# A helical minibinder against desulfoferrodoxin

This site on bacterial desulfoferrodoxin posed a problem of mixed chemistry. It consisted mostly of loops, with acidic side chains and exposed backbone groups lying beside nonpolar valine, proline and leucine. A 67-residue minibinder had to accommodate both kinds of surface with its helices. All structures and binding outcomes here are computed predictions, not experimental measurements.

Target sequence: MVFYRCNKCGNFITFLEAKTACTPTCCGEPMTELTANTTDAAQEKHVPDVKIDGNKVTVKVGSVEHPMLEEHHISFIVLETTQGYQKKDLTVGAAPCAEFMLTEGEKPIAAYEYCNLHGLWKKDL

Starting binder sequence: ALTKPQQQQIKTIIELNKTLGRKIRKLASGKITGEERRKLIRQIRLIIKQIDRLIKQLNKSIIDTAA

A model of the two together, with the target as the first chain:
Amino acid sequence: MVFYRCNKCGNFITFLEAKTACTPTCCGEPMTELTANTTDAAQEKHVPDVKIDGNKVTVKVGSVEHPMLEEHHISFIVLETTQGYQKKDLTVGAAPCAEFMLTEGEKPIAAYEYCNLHGLWKKDL
Amino acid sequence: ALTKPQQQQIKTIIELNKTLGRKIRKLASGKITGEERRKLIRQIRLIIKQIDRLIKQLNKSIIDTAA
């Protein structure tokens, strides 16, 4: 999956279809493509920690629990699968964790999370 | 000696505690009223709850490492 963000308004997008050569614009300027796992921050707190139990996928952020403060938190978790993706919004103050259910034949591919200070992080599955 | 994950747990507890201290001082100032005050109290309670959870996680990690 490919994610973009507007540096001015904070719009956060992904493509429903395969990415083309065009770069999306927002607020009069090109959006910034987010590259996973590239910021200088603790991997233990940011790389998604994934447990798979049958058709239930549990994603924690991370193997060491990340803070969930208004000024420093995980905004959401995305699970990419062979059949699409699921996004779960996280609430400030709650544990940085989400559960996902897969349907028959659906396989998990990657888990992503976004930290408002430290950017996009992923775990390939 | 503490493991790298345990060091990170401690750093997170310290970060939460610093933010908690700032919010408690803001509440004690008497300058925050109404809905803003209610939001601040709720935020303080949620931070305390996360600190408690992390301390329990750290204690379990220390016990497991000592075994």
């Amino acid at each position: 999956m490919v994610f973009y963000r507007c540096n001015k308004c904070g719009n956060f997008i992904t493509f429903l279809e395969a990415k083309t050569a065009c770069t999306p614009t927002c607020c009069g300027e090109p959006m910034t493509e987010l590259t996973a796992n590239t910021t200088d921050a603790a991997q233990e707190k940011h790389v998604p920690d994934v447990k798979i139990d049958g058709n239930k996928v549990t994603v924690k952020v991370g193997s060491v629990e990340h803070p969930m403060l208004e000024e420093h938190h995980i905004s959401f978790i995305v699970l990419e699968t062979t059949q699409g993706y699921q996004k779960k919004d996280l609430t400030v103050g709650a544990a940085p964790c989400a559960e996902f259910m897969l349907t028959e034949g659906e396989k998990p591919i990657a888990a992503y999370e976004y930290c408002n200070l430290h950017g996009l992080w992923k775990k390939d599955l | 000696a503490l493991t790298k994950p345990q060091q990170q747990q401690i750093k997170t507890i310290i970060e939460l505690n610093k933010t908690l201290g700032r919010k408690i001082r803001k509440l004690a100032s008497g300058k925050i009223t109404g809905e803003e005050r209610r939001k601040l109290i709720r935020q303080i309670r949620l931070i305390i709850k996360q600190i408690d959870r992390l301390i329990k996680q750290l204690n379990k990690s220390i016990i497991d490492t000592a075994a």

In the starting model, binder helix 1 ran from target Ala42 and Lys45 across Pro67 and Leu69 to Glu71 and His72. Helix 2 met the same central loop, notably at target Glu65, and also reached Gly93. Each candidate carried one mutation and was compared with the parent sequence, meaning the best design at that point.

## The central loop and its neighbours

Q57D was predicted to bind much more weakly. Binder Gln57, on helix 2, had formed a hydrogen bond with target Glu65, whereas the aspartate candidate gave no reliable bound structure. Aspartate is shorter and negatively charged, so it probably replaced a hydrogen-bond donor with a group that repelled the glutamate.

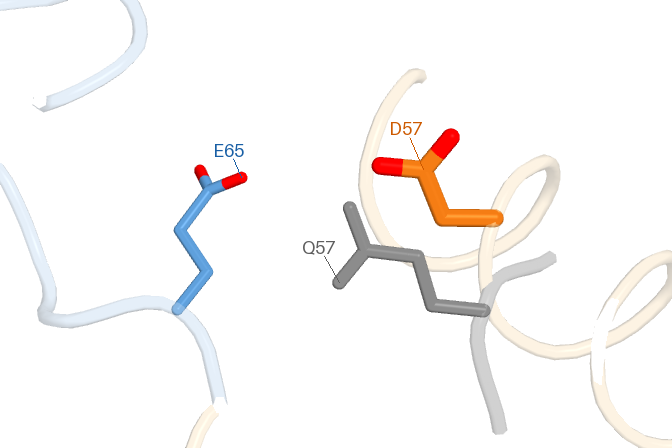
Q57D beside target Glu65, with the old side chain in gray, the new one in orange and target residues in blue. Here and below, any dashes link polar atoms that lie close in one sampled model; some don't hold up in repeat predictions, and the text doesn't count them.

With T12Q, the modelled interaction got far weaker. Thr12 on binder helix 1 had hydrogen-bonded to target Lys45 while resting against Pro67. The candidate could not be placed with confidence. Glutamine can also form hydrogen bonds, but its extra length may not have suited a space that compact threonine filled.

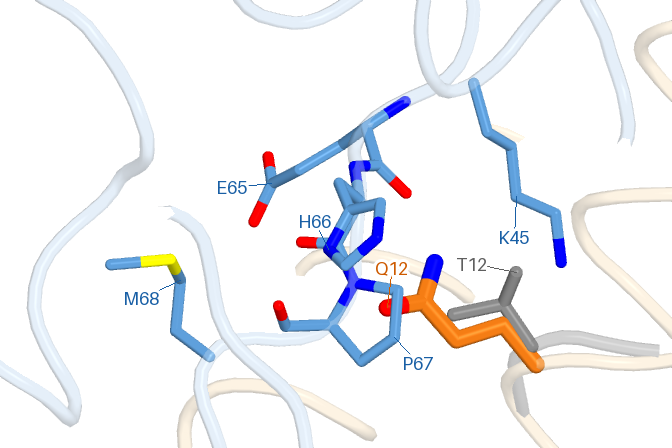
T12Q laid onto the earlier design's pose, among target Lys45, Glu65, His66, Pro67 and Met68.

L46N had a strongly negative predicted effect. Binder Leu46, on helix 2, had lain against target Gly93, and with asparagine the binding arrangement became uncertain. Glycine has no side chain and lets a nonpolar group approach the backbone closely. A smaller, polar amide was presumably a poor cover for that surface.

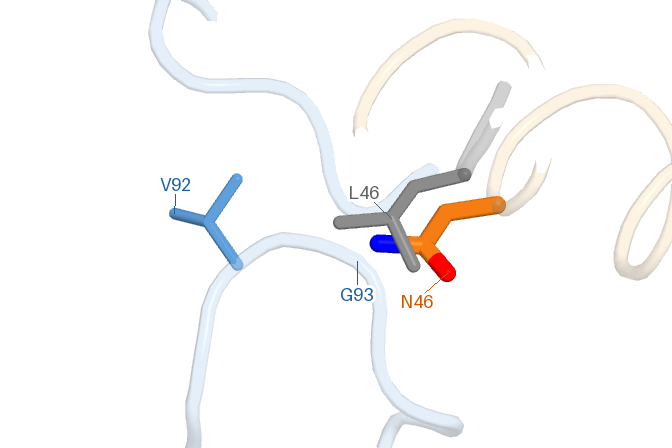
L46N near target Val92 and Gly93.

I47M was predicted to diminish binding greatly. Ile47 on binder helix 2 had made a hydrophobic contact with target Leu69, and no trustworthy complex emerged for methionine. Both residues are nonpolar, which suggested that isoleucine's compact, branched shape mattered as well.

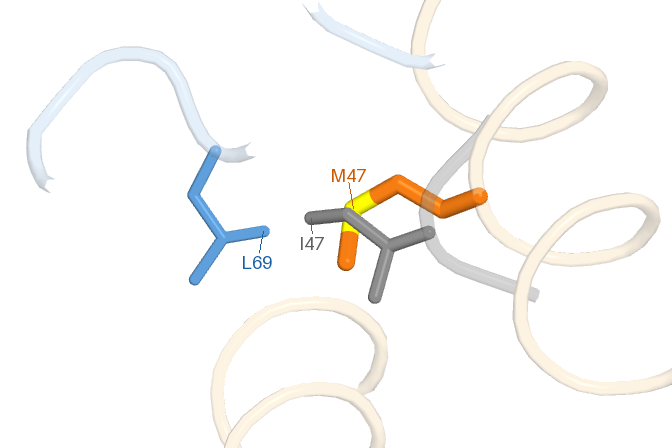
I47M next to target Leu69.

The Q50H candidate was predicted to bind far more weakly. From helix 2, binder Gln50 had hydrogen-bonded to target Glu65 and to the backbone of His66 and Met68, while also touching Pro67. Histidine left the docking unresolved. A glutamine amide can donate and accept hydrogen bonds at once, and a rigid ring probably could not reach the same partners.

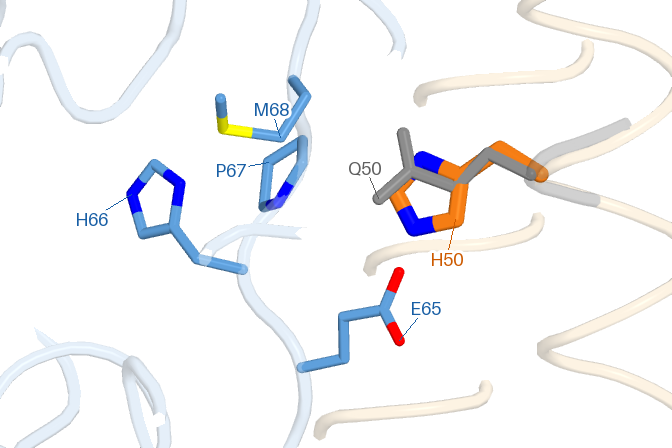
Q50H superimposed on the earlier design's pose, with target Glu65, His66, Pro67 and Met68.

For I47F, the predicted effect was negative, though less severe than for methionine. The parent's isoleucine had sat against target Leu69, but phenylalanine yielded no dependable model of that contact. Taken together, the mutations at binder position 47 suggested that neither a flexible chain nor a broad ring matched isoleucine's fit.

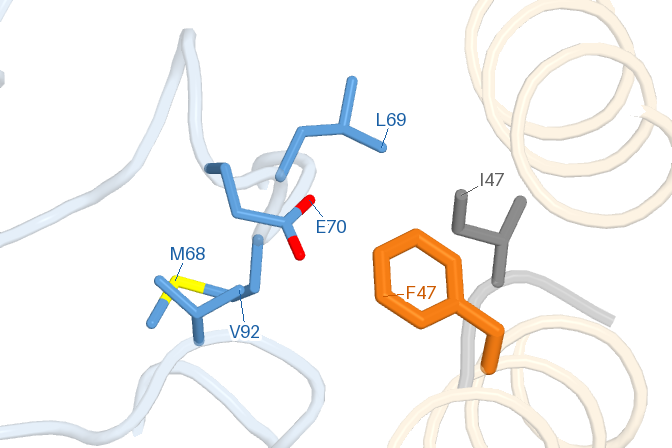
I47F with target Met68, Leu69, Glu70 and Val92.

R53I made the modelled interaction much weaker. Arg53 on binder helix 2 had formed a salt bridge with target Glu65, and the candidate had no well-defined bound position. Isoleucine offers neither charge nor hydrogen-bond donors, so losing that pairing was the likely cause. The starting design therefore remained the parent sequence.

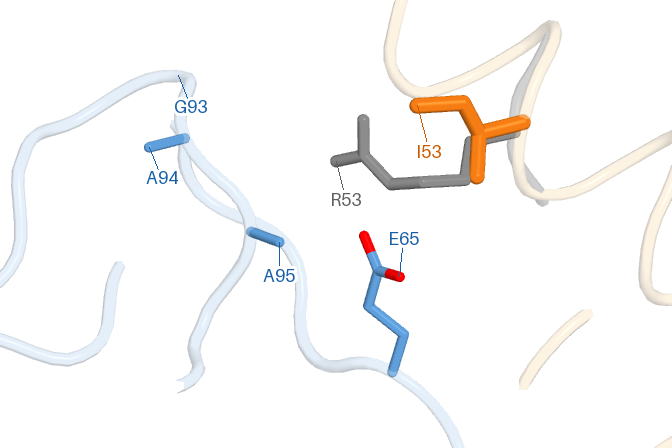
R53I placed on the earlier design's pose, near target Glu65, Gly93, Ala94 and Ala95.

## The edges of the interface

Q8A was predicted to cause a large loss of binding. Binder Gln8, early in helix 1, had leaned on target Ala42 and Lys45 and hydrogen-bonded to the lysine. The alanine candidate could not be docked reliably. A methyl group cannot form that bond and was probably too short to preserve the packing.

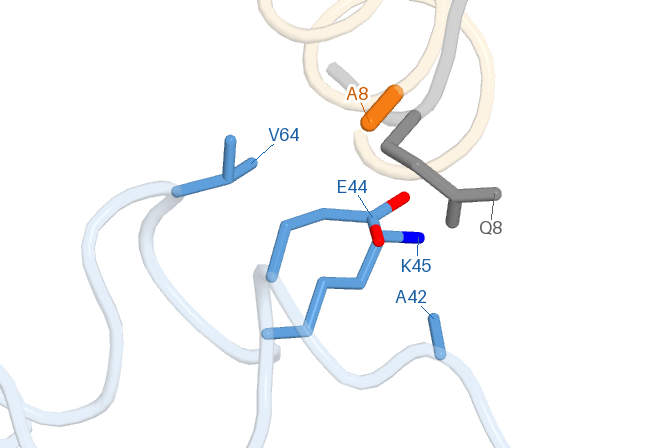
Q8A facing target Ala42, Glu44, Lys45 and Val64.

I62L was predicted to boost binding, and it became the parent sequence. Binder position 62 lay toward the end of helix 2, where neither isoleucine nor leucine kept a consistent contact with the target. The contacts therefore did not explain the gain. Leucine generally favors helices more than isoleucine does, so an effect on the binder's own fold was one possibility.

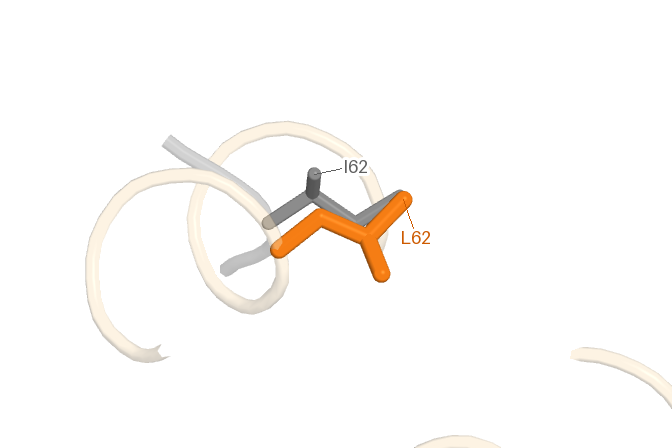
I62L, with no target residue close enough to be drawn.

The modelled interaction weakened sharply with E15R. Glu15 on binder helix 1 had formed a hydrogen bond with target His72, and arginine gave no convincing bound arrangement. The mutation reversed the charge and exchanged a hydrogen-bond acceptor for a longer donor, which may have suited neither the histidine nor the nearby target Lys45.

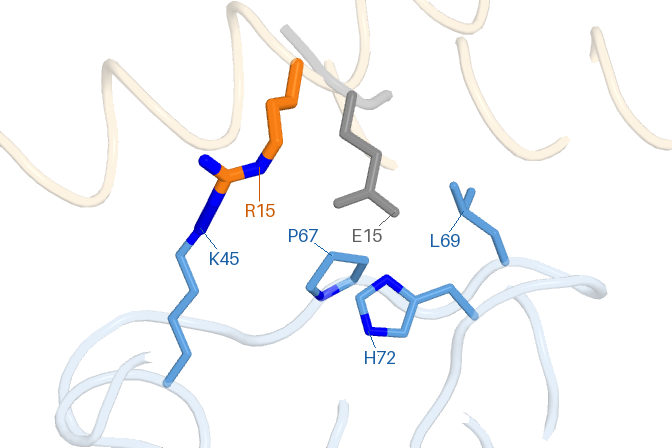
E15R among target Lys45, Pro67, Leu69 and His72.

Q8G was predicted to bind much more weakly than the parent sequence. Glycine removed the binder side chain that had touched target Ala42 and bonded to Lys45, and the resulting complex was uncertain. Glycine can also loosen a helix, but helix-friendly alanine had fared poorly too, so the missing glutamine contacts were the simpler explanation.

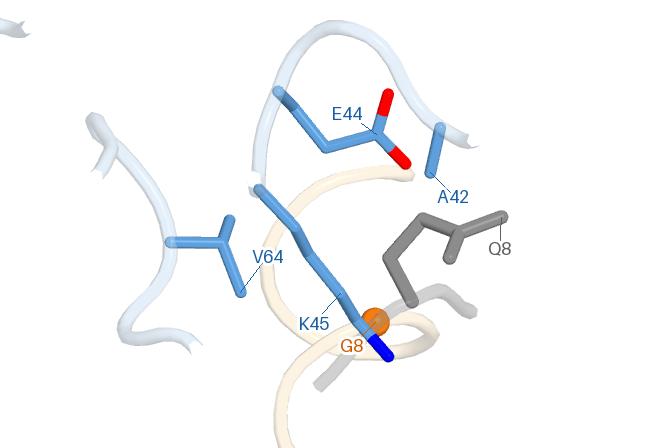
Q8G opposite target Ala42, Glu44, Lys45 and Val64.

Q57K had a large negative effect on predicted binding. It replaced the binder glutamine that hydrogen-bonded to target Glu65, and no reliable placement was found. Lysine might have been expected to pair with the glutamate, yet both charges had now done badly here. The neutral amide may have fitted best, perhaps because binder Arg53 already supplied a positive charge nearby.

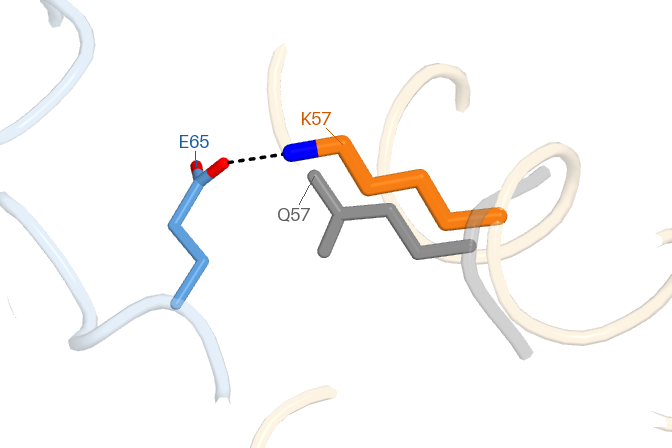
Q57K beside target Glu65.

The P5I candidate was predicted to bind more tightly, and the mutation was carried forward alongside I62L. Near the start of binder helix 1, Pro5 had only grazed target Glu44 and Val64. Isoleucine settled against Val64, and binder Gln8 gained a contact with the same valine. Better coverage of this nonpolar side chain plausibly accounted for the improvement.

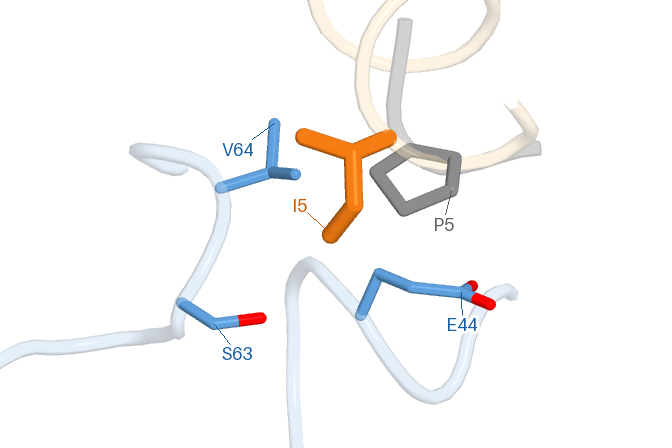
P5I near target Glu44, Ser63 and Val64.

## The contact faces of the helices

L46F left predicted binding essentially unchanged and was not adopted. Where binder Leu46 had touched target Gly93, phenylalanine also reached Met68 and Ala94. Elsewhere, binder Gln50 gained packing against target Glu65, but Gln57 lost its hydrogen bond to that residue. These changes may have cancelled out. Given the asparagine result, position 46 appeared to need nonpolar bulk while allowing some freedom of shape.

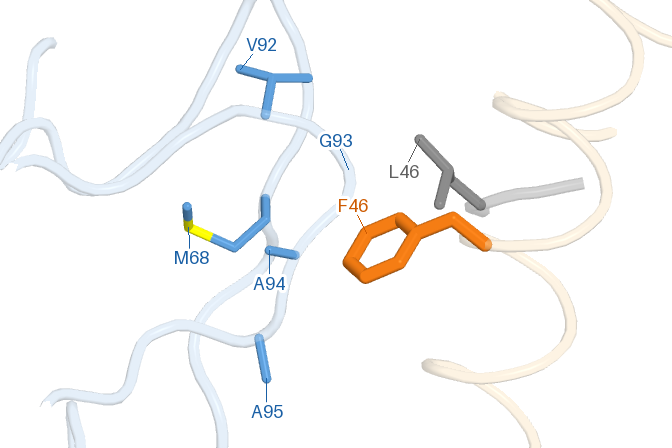
L46F with target Met68, Val92, Gly93, Ala94 and Ala95.

T12I was predicted to diminish binding. Isoleucine touched target Lys45 and Pro67 but could not reproduce the hydrogen bond from binder Thr12 to the lysine. Binder Gln8 also lost both its bond and its packing with Lys45, and a new salt bridge from binder Lys4 to target Glu44 apparently did not compensate. Together with T12Q, this suggested that the position needed both small size and a polar group.

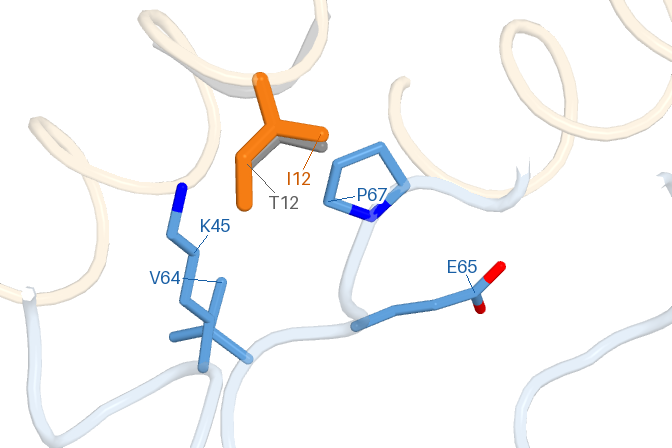
T12I among target Lys45, Val64, Glu65 and Pro67.

With L54I the modelled interaction got stronger, and the mutation joined P5I and I62L in the parent sequence. Leucine and isoleucine at this position on binder helix 2 both lay against target Glu65, so the contacts gave no clear reason. Branching closer to the backbone may have given a snugger fit against the glutamate's nonpolar stem.

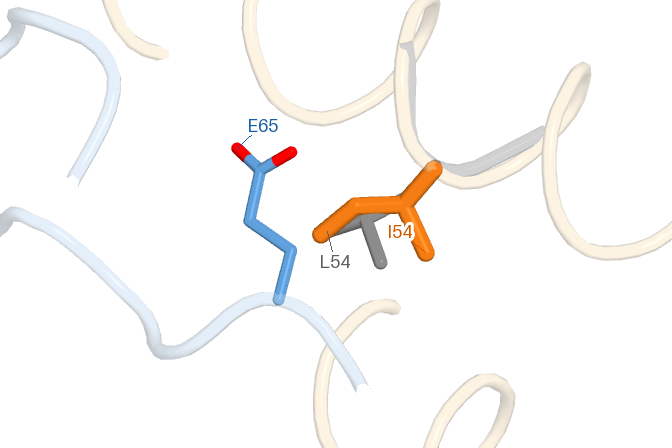
L54I against target Glu65.

T19R was predicted to bind far more weakly. Thr19 on binder helix 1 had touched target Leu69 and hydrogen-bonded to Glu71. Arginine kept the Leu69 contact, lay along Glu71 and formed a salt bridge with it, but binder Arg22 lost its own salt bridge to that glutamate. The new arginine seemed to displace an existing partner while crowding positive charges onto neighbouring helical turns.

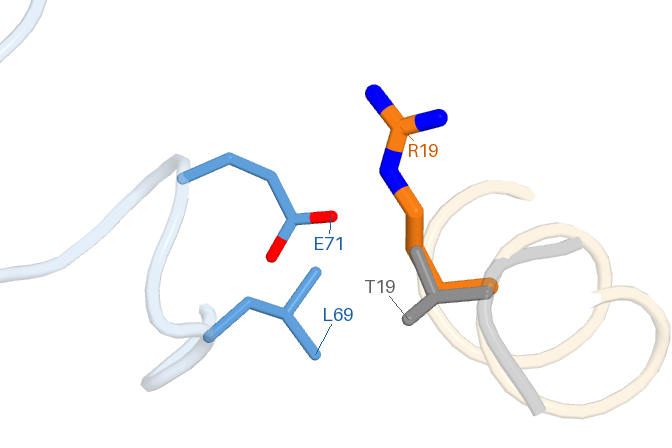
T19R beside target Leu69 and Glu71.

## The assembled interface

The best design was P5I+L54I+I62L. It was predicted to bind far more tightly than the starting design, and its interface was modelled with confidence.

Final binder sequence: ALTKIQQQQIKTIIELNKTLGRKIRKLASGKITGEERRKLIRQIRLIIKQIDRIIKQLNKSLIDTAA

Most of the original contacts persisted, with added packing on target Val64. Binder Arg53 also touched target Ala95, while the starting hydrogen bond between binder Gln43 and target Glu70 was no longer seen.

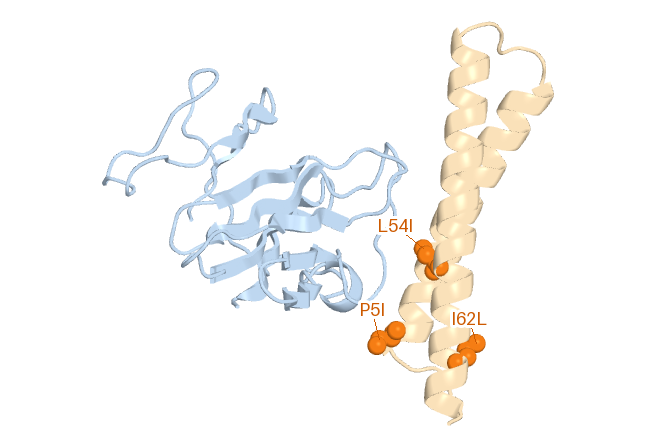
The final complex, with the target in pale blue, the binder in pale orange and the side chains that differ from the start as orange spheres.

## What the target wants from a binder

The predictions favored precise polar partners for the target's polar groups. Target Glu65 was best served by binder Gln50, Arg53 and Gln57, with Gln50 also bonding to the loop backbone. Target Lys45 called for Gln8 and the small hydroxyl side chain of Thr12. At the other end of the site, binder Glu15 suited target His72, and Thr19 and Arg22 shared Glu71.

For packing, the models favored binder isoleucines at position 5 against target Val64, at 47 against Leu69 and at 54 against Glu65. Position 46 accepted leucine or phenylalanine over target Gly93, and leucine was preferred at 62, away from the target. Binder Gln9 and Leu16 also touched the target's nonpolar residues but were never varied.

The predictions argued against shortening Gln8, enlarging Thr12, reshaping Ile47 or Gln50, making position 46 polar, removing the charge at 53 or reversing it at 15. They also disfavored new charges at binder positions 19 and 57, even positive ones, where the neighbouring target glutamate already had an arginine partner.